Shaping a minibinder against ClpS

The target was ClpS from Verrucomicrobiota, an adapter protein of the ATP-dependent Clp protease. Its binding site ran along a helix near the N-terminus, where hydrophobic side chains sat among charged ones, and continued onto a nearby strand and loops.

Target sequence: MAVAQLTSPEVVKEESVEDKVKEAFDQLWGVIVWNDPINLMSYVVYVFQRVLKMSKQDATRHMLEVHNKGKSMVAKETKEKAELLVHQLQGFGLQATMEKT

Starting binder, 93 residues: SEELEKEKEKAMNVFLAFIKEEYPGPFGEKFAKEMRKEFEKTKGLSLKEQRKILIAFIRRFIDENPDYKSEEDFIIDPLEIVYEILEEAEASR

Structure prediction before any mutation:
């Protein structure tokens, strides 16, 4: 059987869903919100609910963590999603960064 | 389709293995067992319907395990990643 000289689409293989999921999980990033004395606690809770889609109870817990411990990790996402969340949190005036976990 | 259902199952296997690694011990084992049961009930549903049902299950499971309340979003977020990848694969067909 002759092997075609041209590279077929099968030679440039697409990753399976399984492999894409494994890779995504290996590359998770944590979204960190840092204490900022300018923002009111109630405003921080509102932003967490709006951007991170937390319940009020969860948003309050993370806000208290930020206040009491100086920071809170509020999400673990792919790099692209974490970048979006950091940008949105910063757009609401919060001090947000991301770090590879 | 039959191929899509196989992809969902493989992706769920990876997700549950990830959760068991992140939460070794009784919590992770119980979650994986009950999540798999819930997943099997969603066979044949659209990705959007399945995702909603599984997220609702996670919230209920966490409500019954309050020591893990802070972990709810860290379980949901990886599941959302799974479904984003599955939706992209479905759209590529």
């Amino acid at each position: 059987m002759a092997v075609a000289q041209l590279t077929s689409p099968e030679v440039v293989k697409e990753e399976s869903v399984e492999d894409k999921v494994k890779e995504a999980f290996d590359q998770l990033w944590g979204v960190i919100v840092w204490n900022d004395p300018i923002n009111l606690m109630s405003y921080v809770v509102y932003v967490f609910q709006r951007v991170l889609k937390m319940s009020k109870q969860d948003a309050t817990r993370h806000m208290l963590e930020v206040h009491n411990k100086g920071k809170s990790m509020v999400a673990k996402e792919t790099k692209e999603k974490a970048e979006l969340l950091v940008h949105q949190l910063q757009g609401f005036g919060l001090q947000a960064t991301m770090e590879k976990t | 389709s039959e191929e899509l259902e196989k992809e969902k199952e493989k992706a769920m296997n990876v997700f549950l293995a990830f959760i068991k690694e992140e939460y070794p011990g009784p919590f992770g084992e119980k979650f994986a067992k009950e999540m798999r049961k819930e997943f099997e009930k969603t066979k044949g549903l659209s990705l959007k319907e399945q995702r909603k049902i599984l997220i609702a299950f996670i919230r209920r499971f966490i409500d019954e395990n309050p020591d893990y309340k802070s972990e709810e979003d860290f379980i949901i977020d990886p599941l959302e990643i799974v479904y984003e990848i599955l939706e992209e694969a479905e759209a590529s067909r």

All structures and binding outcomes here came from computation, not experiment.

The binder met ClpS with its first and fourth helices. Binder Val14, Phe15, Phe18, Pro78 and Val82 gathered around target Phe25, while binder Ile85 and Leu86 reached target Val17. Each design was made from, and compared with, the best one so far, called the reference. The starting binder held that role first.

The first design changed binder Ile85 to Ser and was predicted to be harmful. From the fourth helix, isoleucine had rested against target Val17, Lys20 and Val21; with serine, the binder could not be placed reliably. A small polar side chain probably left that hydrophobic stretch poorly covered.

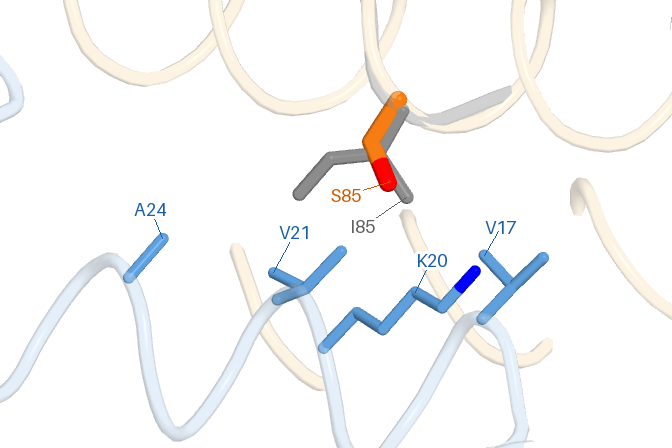
Ile85 to Ser, overlaid on the reference pose, with the old side chain in gray, the new one in orange, and target Val17, Lys20, Val21 and Ala24 in blue. The close-ups each come from a single predicted structure, whose polar contacts are dashed; some don't hold up in repeat predictions, and the text doesn't count them.

Next door, binder Leu86 to Tyr was predicted to be harmless. Tyrosine lay against target Val17 as leucine had. That valine gained a contact from binder Ala11 and a hydrogen bond to its backbone from binder Glu7, but lost touch with binder Ile85. The ring seemed to fit without any net benefit, and like every merely harmless mutation, it was not kept.

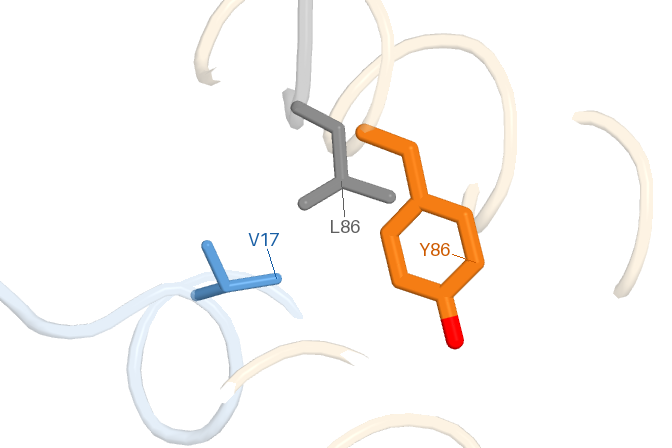
Leu86 to Tyr beside target Val17.

Changing binder Glu84 to Met, also in the fourth helix, was predicted to be harmless. Neither side chain held a lasting contact with ClpS. The binder shifted, taking its Glu72 away from the like charge of target Asp58 and its Phe74 off target Val74, changes that may have offset each other.

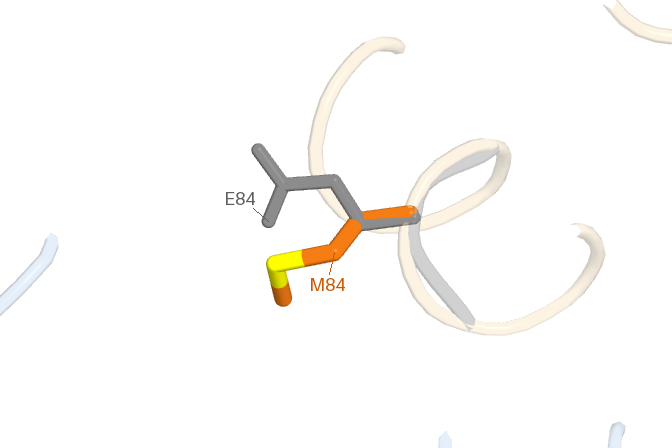
Glu84 to Met, with the old binder overlaid on the new pose and no target residue close enough to draw.

In the binder's second helix, Lys30 to Glu was predicted to be harmless. The mutation reversed a charge, but neither residue steadily touched the target, which probably explains why it mattered so little.

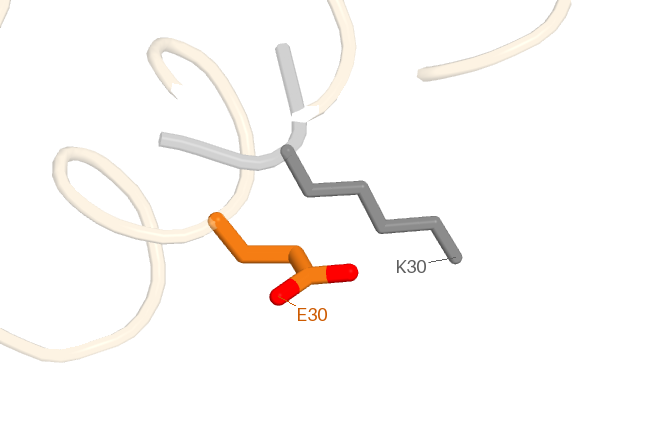
Lys30 to Glu, with no target residue near enough to show.

Binder Lys10 to Ile, in the first helix, was predicted to be harmful. Lysine had only grazed target Glu18, yet the mutant had no dependable placement on ClpS. Losing a positive charge near that glutamate may have contributed, though so light a contact does not fully explain the result.

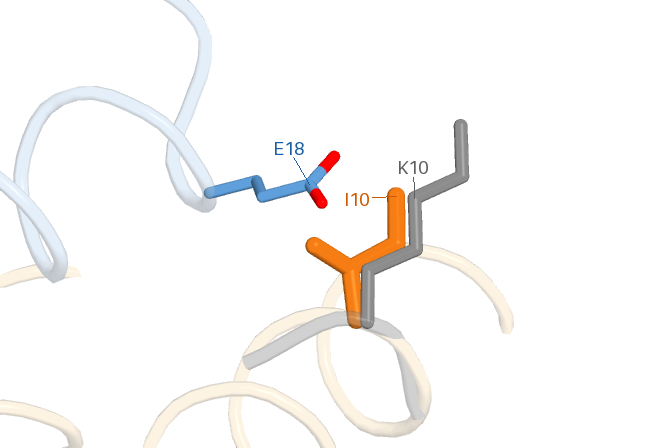
Lys10 to Ile, overlaid on the reference pose near target Glu18.

One turn along, binder Val14 to Glu was predicted to be harmless. Valine had nestled among target Glu18, Val21, Lys22 and Phe25. Glutamate kept all but Phe25 and formed a salt bridge with Lys22, while sitting close to the like charge of Glu18. Binder Phe74 also left target Val74. The new attraction plausibly paid for the repulsion and lost packing.

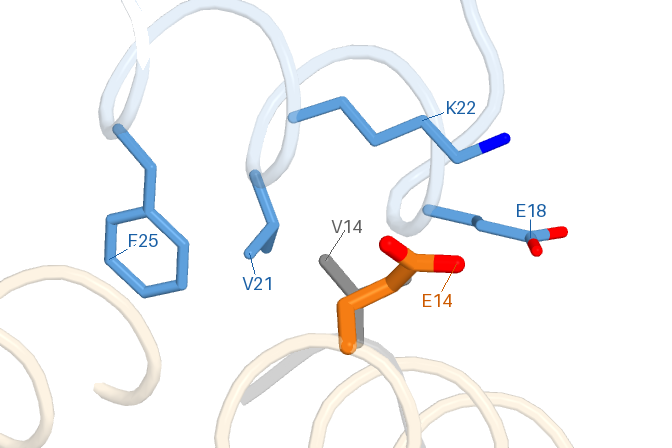
Val14 to Glu among target Glu18, Val21, Lys22 and Phe25.

At the same binder position, Val14 to Tyr was predicted to be harmful. Valine's seat against the target helix gave way to an uncertain arrangement of the two proteins. A rigid aromatic ring may have been too bulky for a space that flexible glutamate could adapt to.

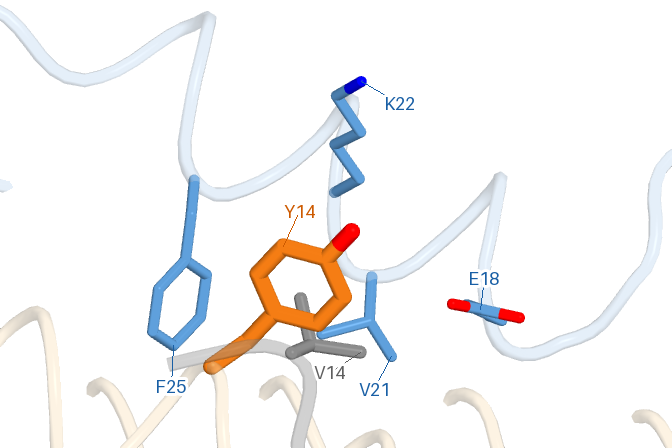
Val14 to Tyr with target Glu18, Val21, Lys22 and Phe25.

Back in the binder's fourth helix, Phe74 to Asp was predicted to be harmless. The ring had lain along target Met73, Val74, Ala75 and Lys76, whereas aspartate gave up that packing and sat near negatively charged target Glu77. Binder Glu7 lost its contact with target Val17, and binder Glu72 moved away from target Asp58. Relief of that repulsion may have compensated in part, but the contacts leave this tolerance largely unexplained.

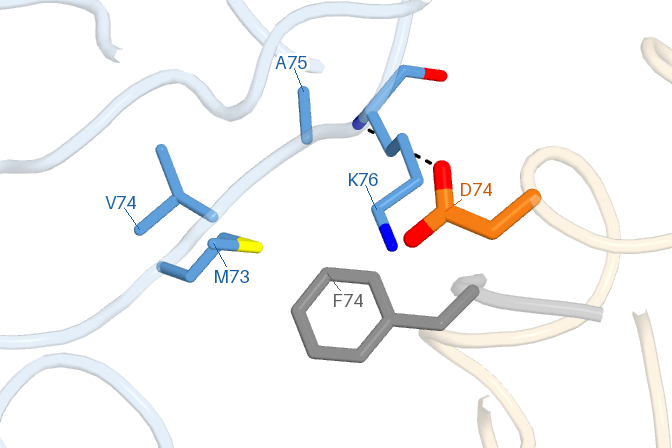
Phe74 to Asp alongside target Met73, Val74, Ala75 and Lys76.

Earlier in that helix, binder Glu71 to Ser was predicted to be helpful. Neither residue had a steady target contact, but the surrounding interface changed. Binder Phe18 and Glu22 gained packing against target Lys76, and binder Ser70 met target Met54. Binder Glu72 drew away from target Asp58, while binder Phe74 let go of target Met73 and Lys76. The benefit was probably indirect, with a less acidic stretch of helix settling more comfortably on ClpS. This design became the reference, carrying Ser71 forward.

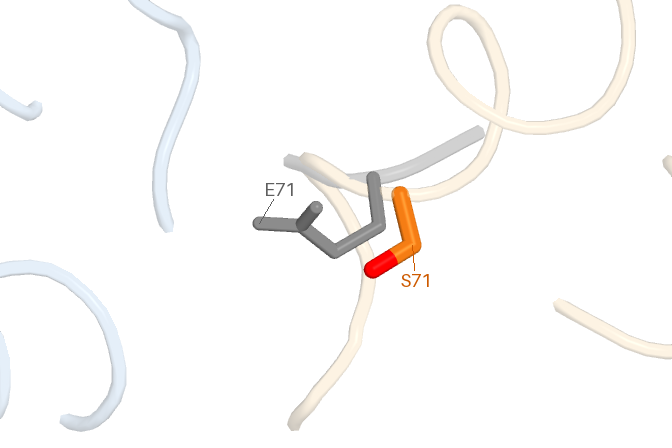
Glu71 to Ser, with the old binder overlaid on the new pose and no target residue within drawing range.

On that background, binder Lys52 to Arg was predicted to be harmless. This third-helix position had no persistent contact with ClpS before or after, and it kept its positive charge, so the interface presumably saw little difference.

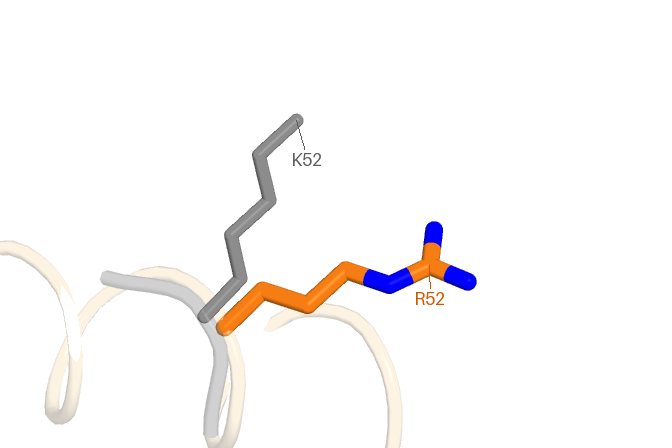
Lys52 to Arg, with no target residue close enough to appear.

The design that changed binder Val14 to Thr was predicted to be very harmful. Valine had still touched target Glu18, Val21, Lys22 and Phe25, but threonine yielded no trustworthy complex. Threonine has nearly valine's shape, with a hydroxyl in place of a methyl, so bulk was an unlikely cause. Polarity alone did not fit either, since glutamate had been tolerated in the starting binder. Perhaps the short side chain held its hydroxyl against hydrophobic surface, whereas glutamate could reach a charged partner.

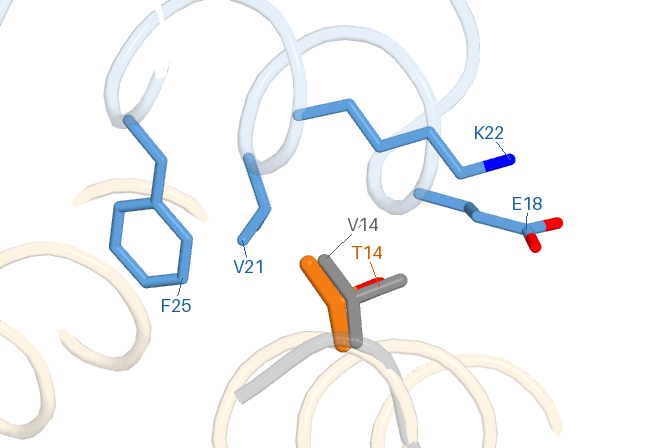
Val14 to Thr, overlaid on the reference pose among target Glu18, Val21, Lys22 and Phe25.

Mutating binder Phe74 to Tyr was predicted to be harmless. In this reference, phenylalanine leaned on target Ala75 and Glu77; tyrosine kept both and also reached target Leu85. Together with the aspartate result, this suggested a permissive position where extra contact counted for little.

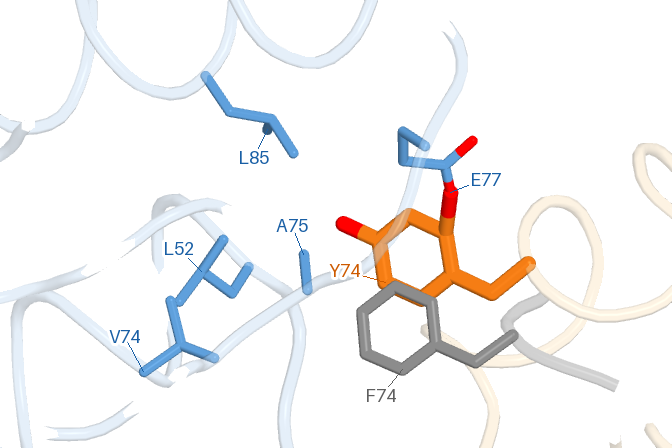
Phe74 to Tyr with target Leu52, Val74, Ala75, Glu77 and Leu85.

Farther along the fourth helix, binder Ile81 to Gln was predicted to be harmful. Isoleucine had pressed against target Phe25 in the reference, while glutamine only brushed target Ala24, Phe25, Leu28 and Thr78. Binder Phe18 also lost its contact with target Lys76. A polar amide was probably a poor substitute for a branched hydrocarbon beside the aromatic ring.

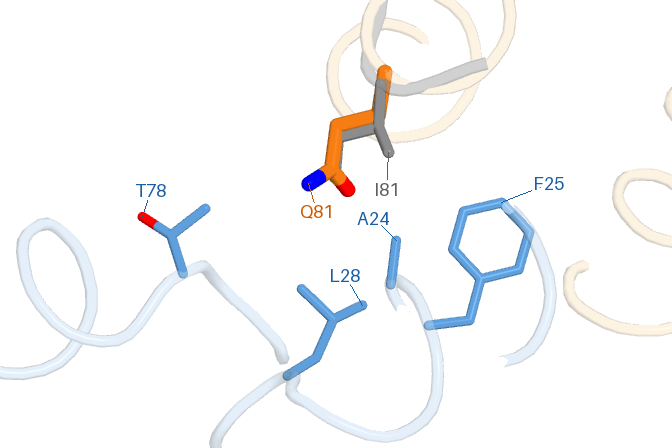
Ile81 to Gln near target Ala24, Phe25, Leu28 and Thr78.

In the first helix, binder Phe18 to Asp was predicted to be very harmful. Phenylalanine had spanned target Phe25, Leu28 and Lys76, and without it the binder found no convincing position. The same substitution had been tolerated at binder position 74, but here it likely put a charge into the main hydrophobic cluster, where shedding water would be costly.

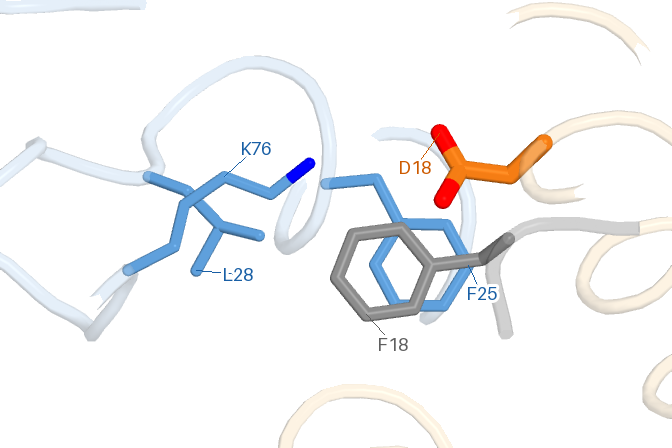
Phe18 to Asp facing target Phe25, Leu28 and Lys76.

Binder Val14 to Trp was predicted to be strongly harmful. Where valine had fitted against target Glu18, Val21, Lys22 and Phe25, tryptophan left the binding geometry unresolved. As with tyrosine, the likely problem was a large ring in a confined space.

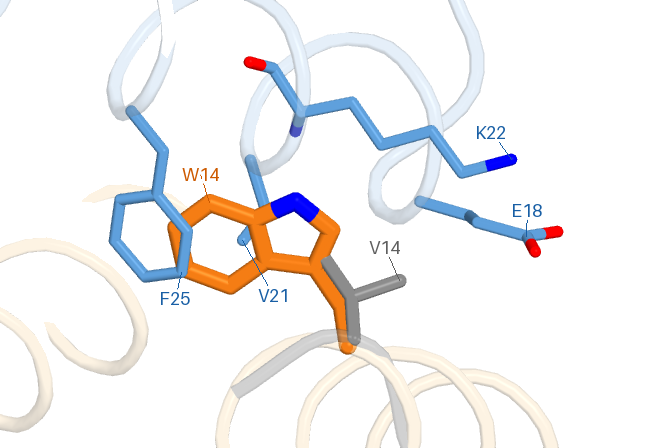
Val14 to Trp, overlaid on the reference pose with target Glu18, Val21, Lys22 and Phe25.

Within the fourth helix, binder Pro78 to Leu was predicted to be very helpful. Proline had touched target Phe25; leucine kept that contact and extended to target Leu28. Binder Phe74 left target Ala75, settled against target Leu28 and Lys76, and made a backbone hydrogen bond to target Glu77, while binder Phe18 parted from target Lys76. Leucine probably filled out the hydrophobic cluster, and it may also have steadied the helix by supplying the backbone NH that proline lacks. The mutation was kept.

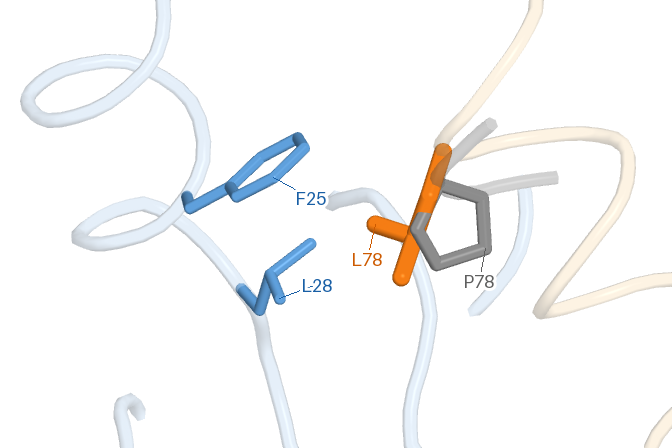
Pro78 to Leu beside target Phe25 and Leu28.

The best design therefore combined Glu71 to Ser with Pro78 to Leu. It had a confidently modelled interface and was predicted to be far better than the starting binder.

Final sequence: SEELEKEKEKAMNVFLAFIKEEYPGPFGEKFAKEMRKEFEKTKGLSLKEQRKILIAFIRRFIDENPDYKSSEDFIIDLLEIVYEILEEAEASR

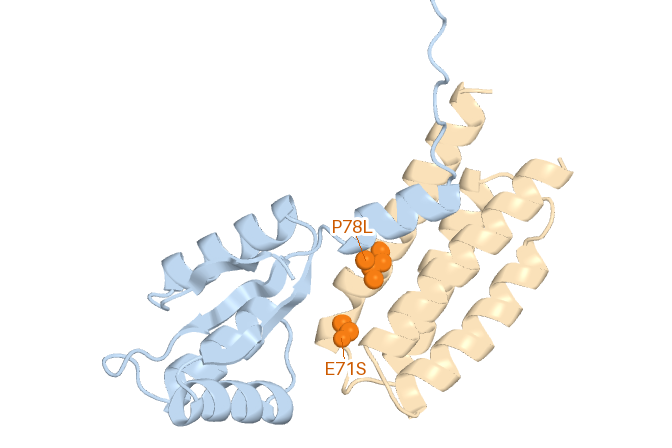
The whole final complex, with ClpS in pale blue, the binder in pale orange, and the mutated Ser71 and Leu78 side chains as orange spheres.

Overall, the predictions favored a continuous hydrophobic face covering target Val17, Val21, Phe25 and Leu28. On the binder, that meant a compact valine at 14, an aromatic ring at 18, leucine rather than proline at 78, and isoleucines at 81 and 85. Binder Phe15 and Val82 completed this face but were never varied. Around its edge, the final model paired binder Glu22, Asp73 and Asp77 with target Lys76, Lys53 and Lys81, respectively, although no mutation tested those salt bridges directly.

The predictions also favored keeping binder Lys10 and having serine rather than glutamate at 71, while binder positions 30, 52, 74, 84 and 86 accepted the substitutions tried. They argued against large rings or threonine at binder position 14, where glutamate was merely tolerated, and against trading the hydrophobic side chains at 18, 81 and 85 for polar or charged ones.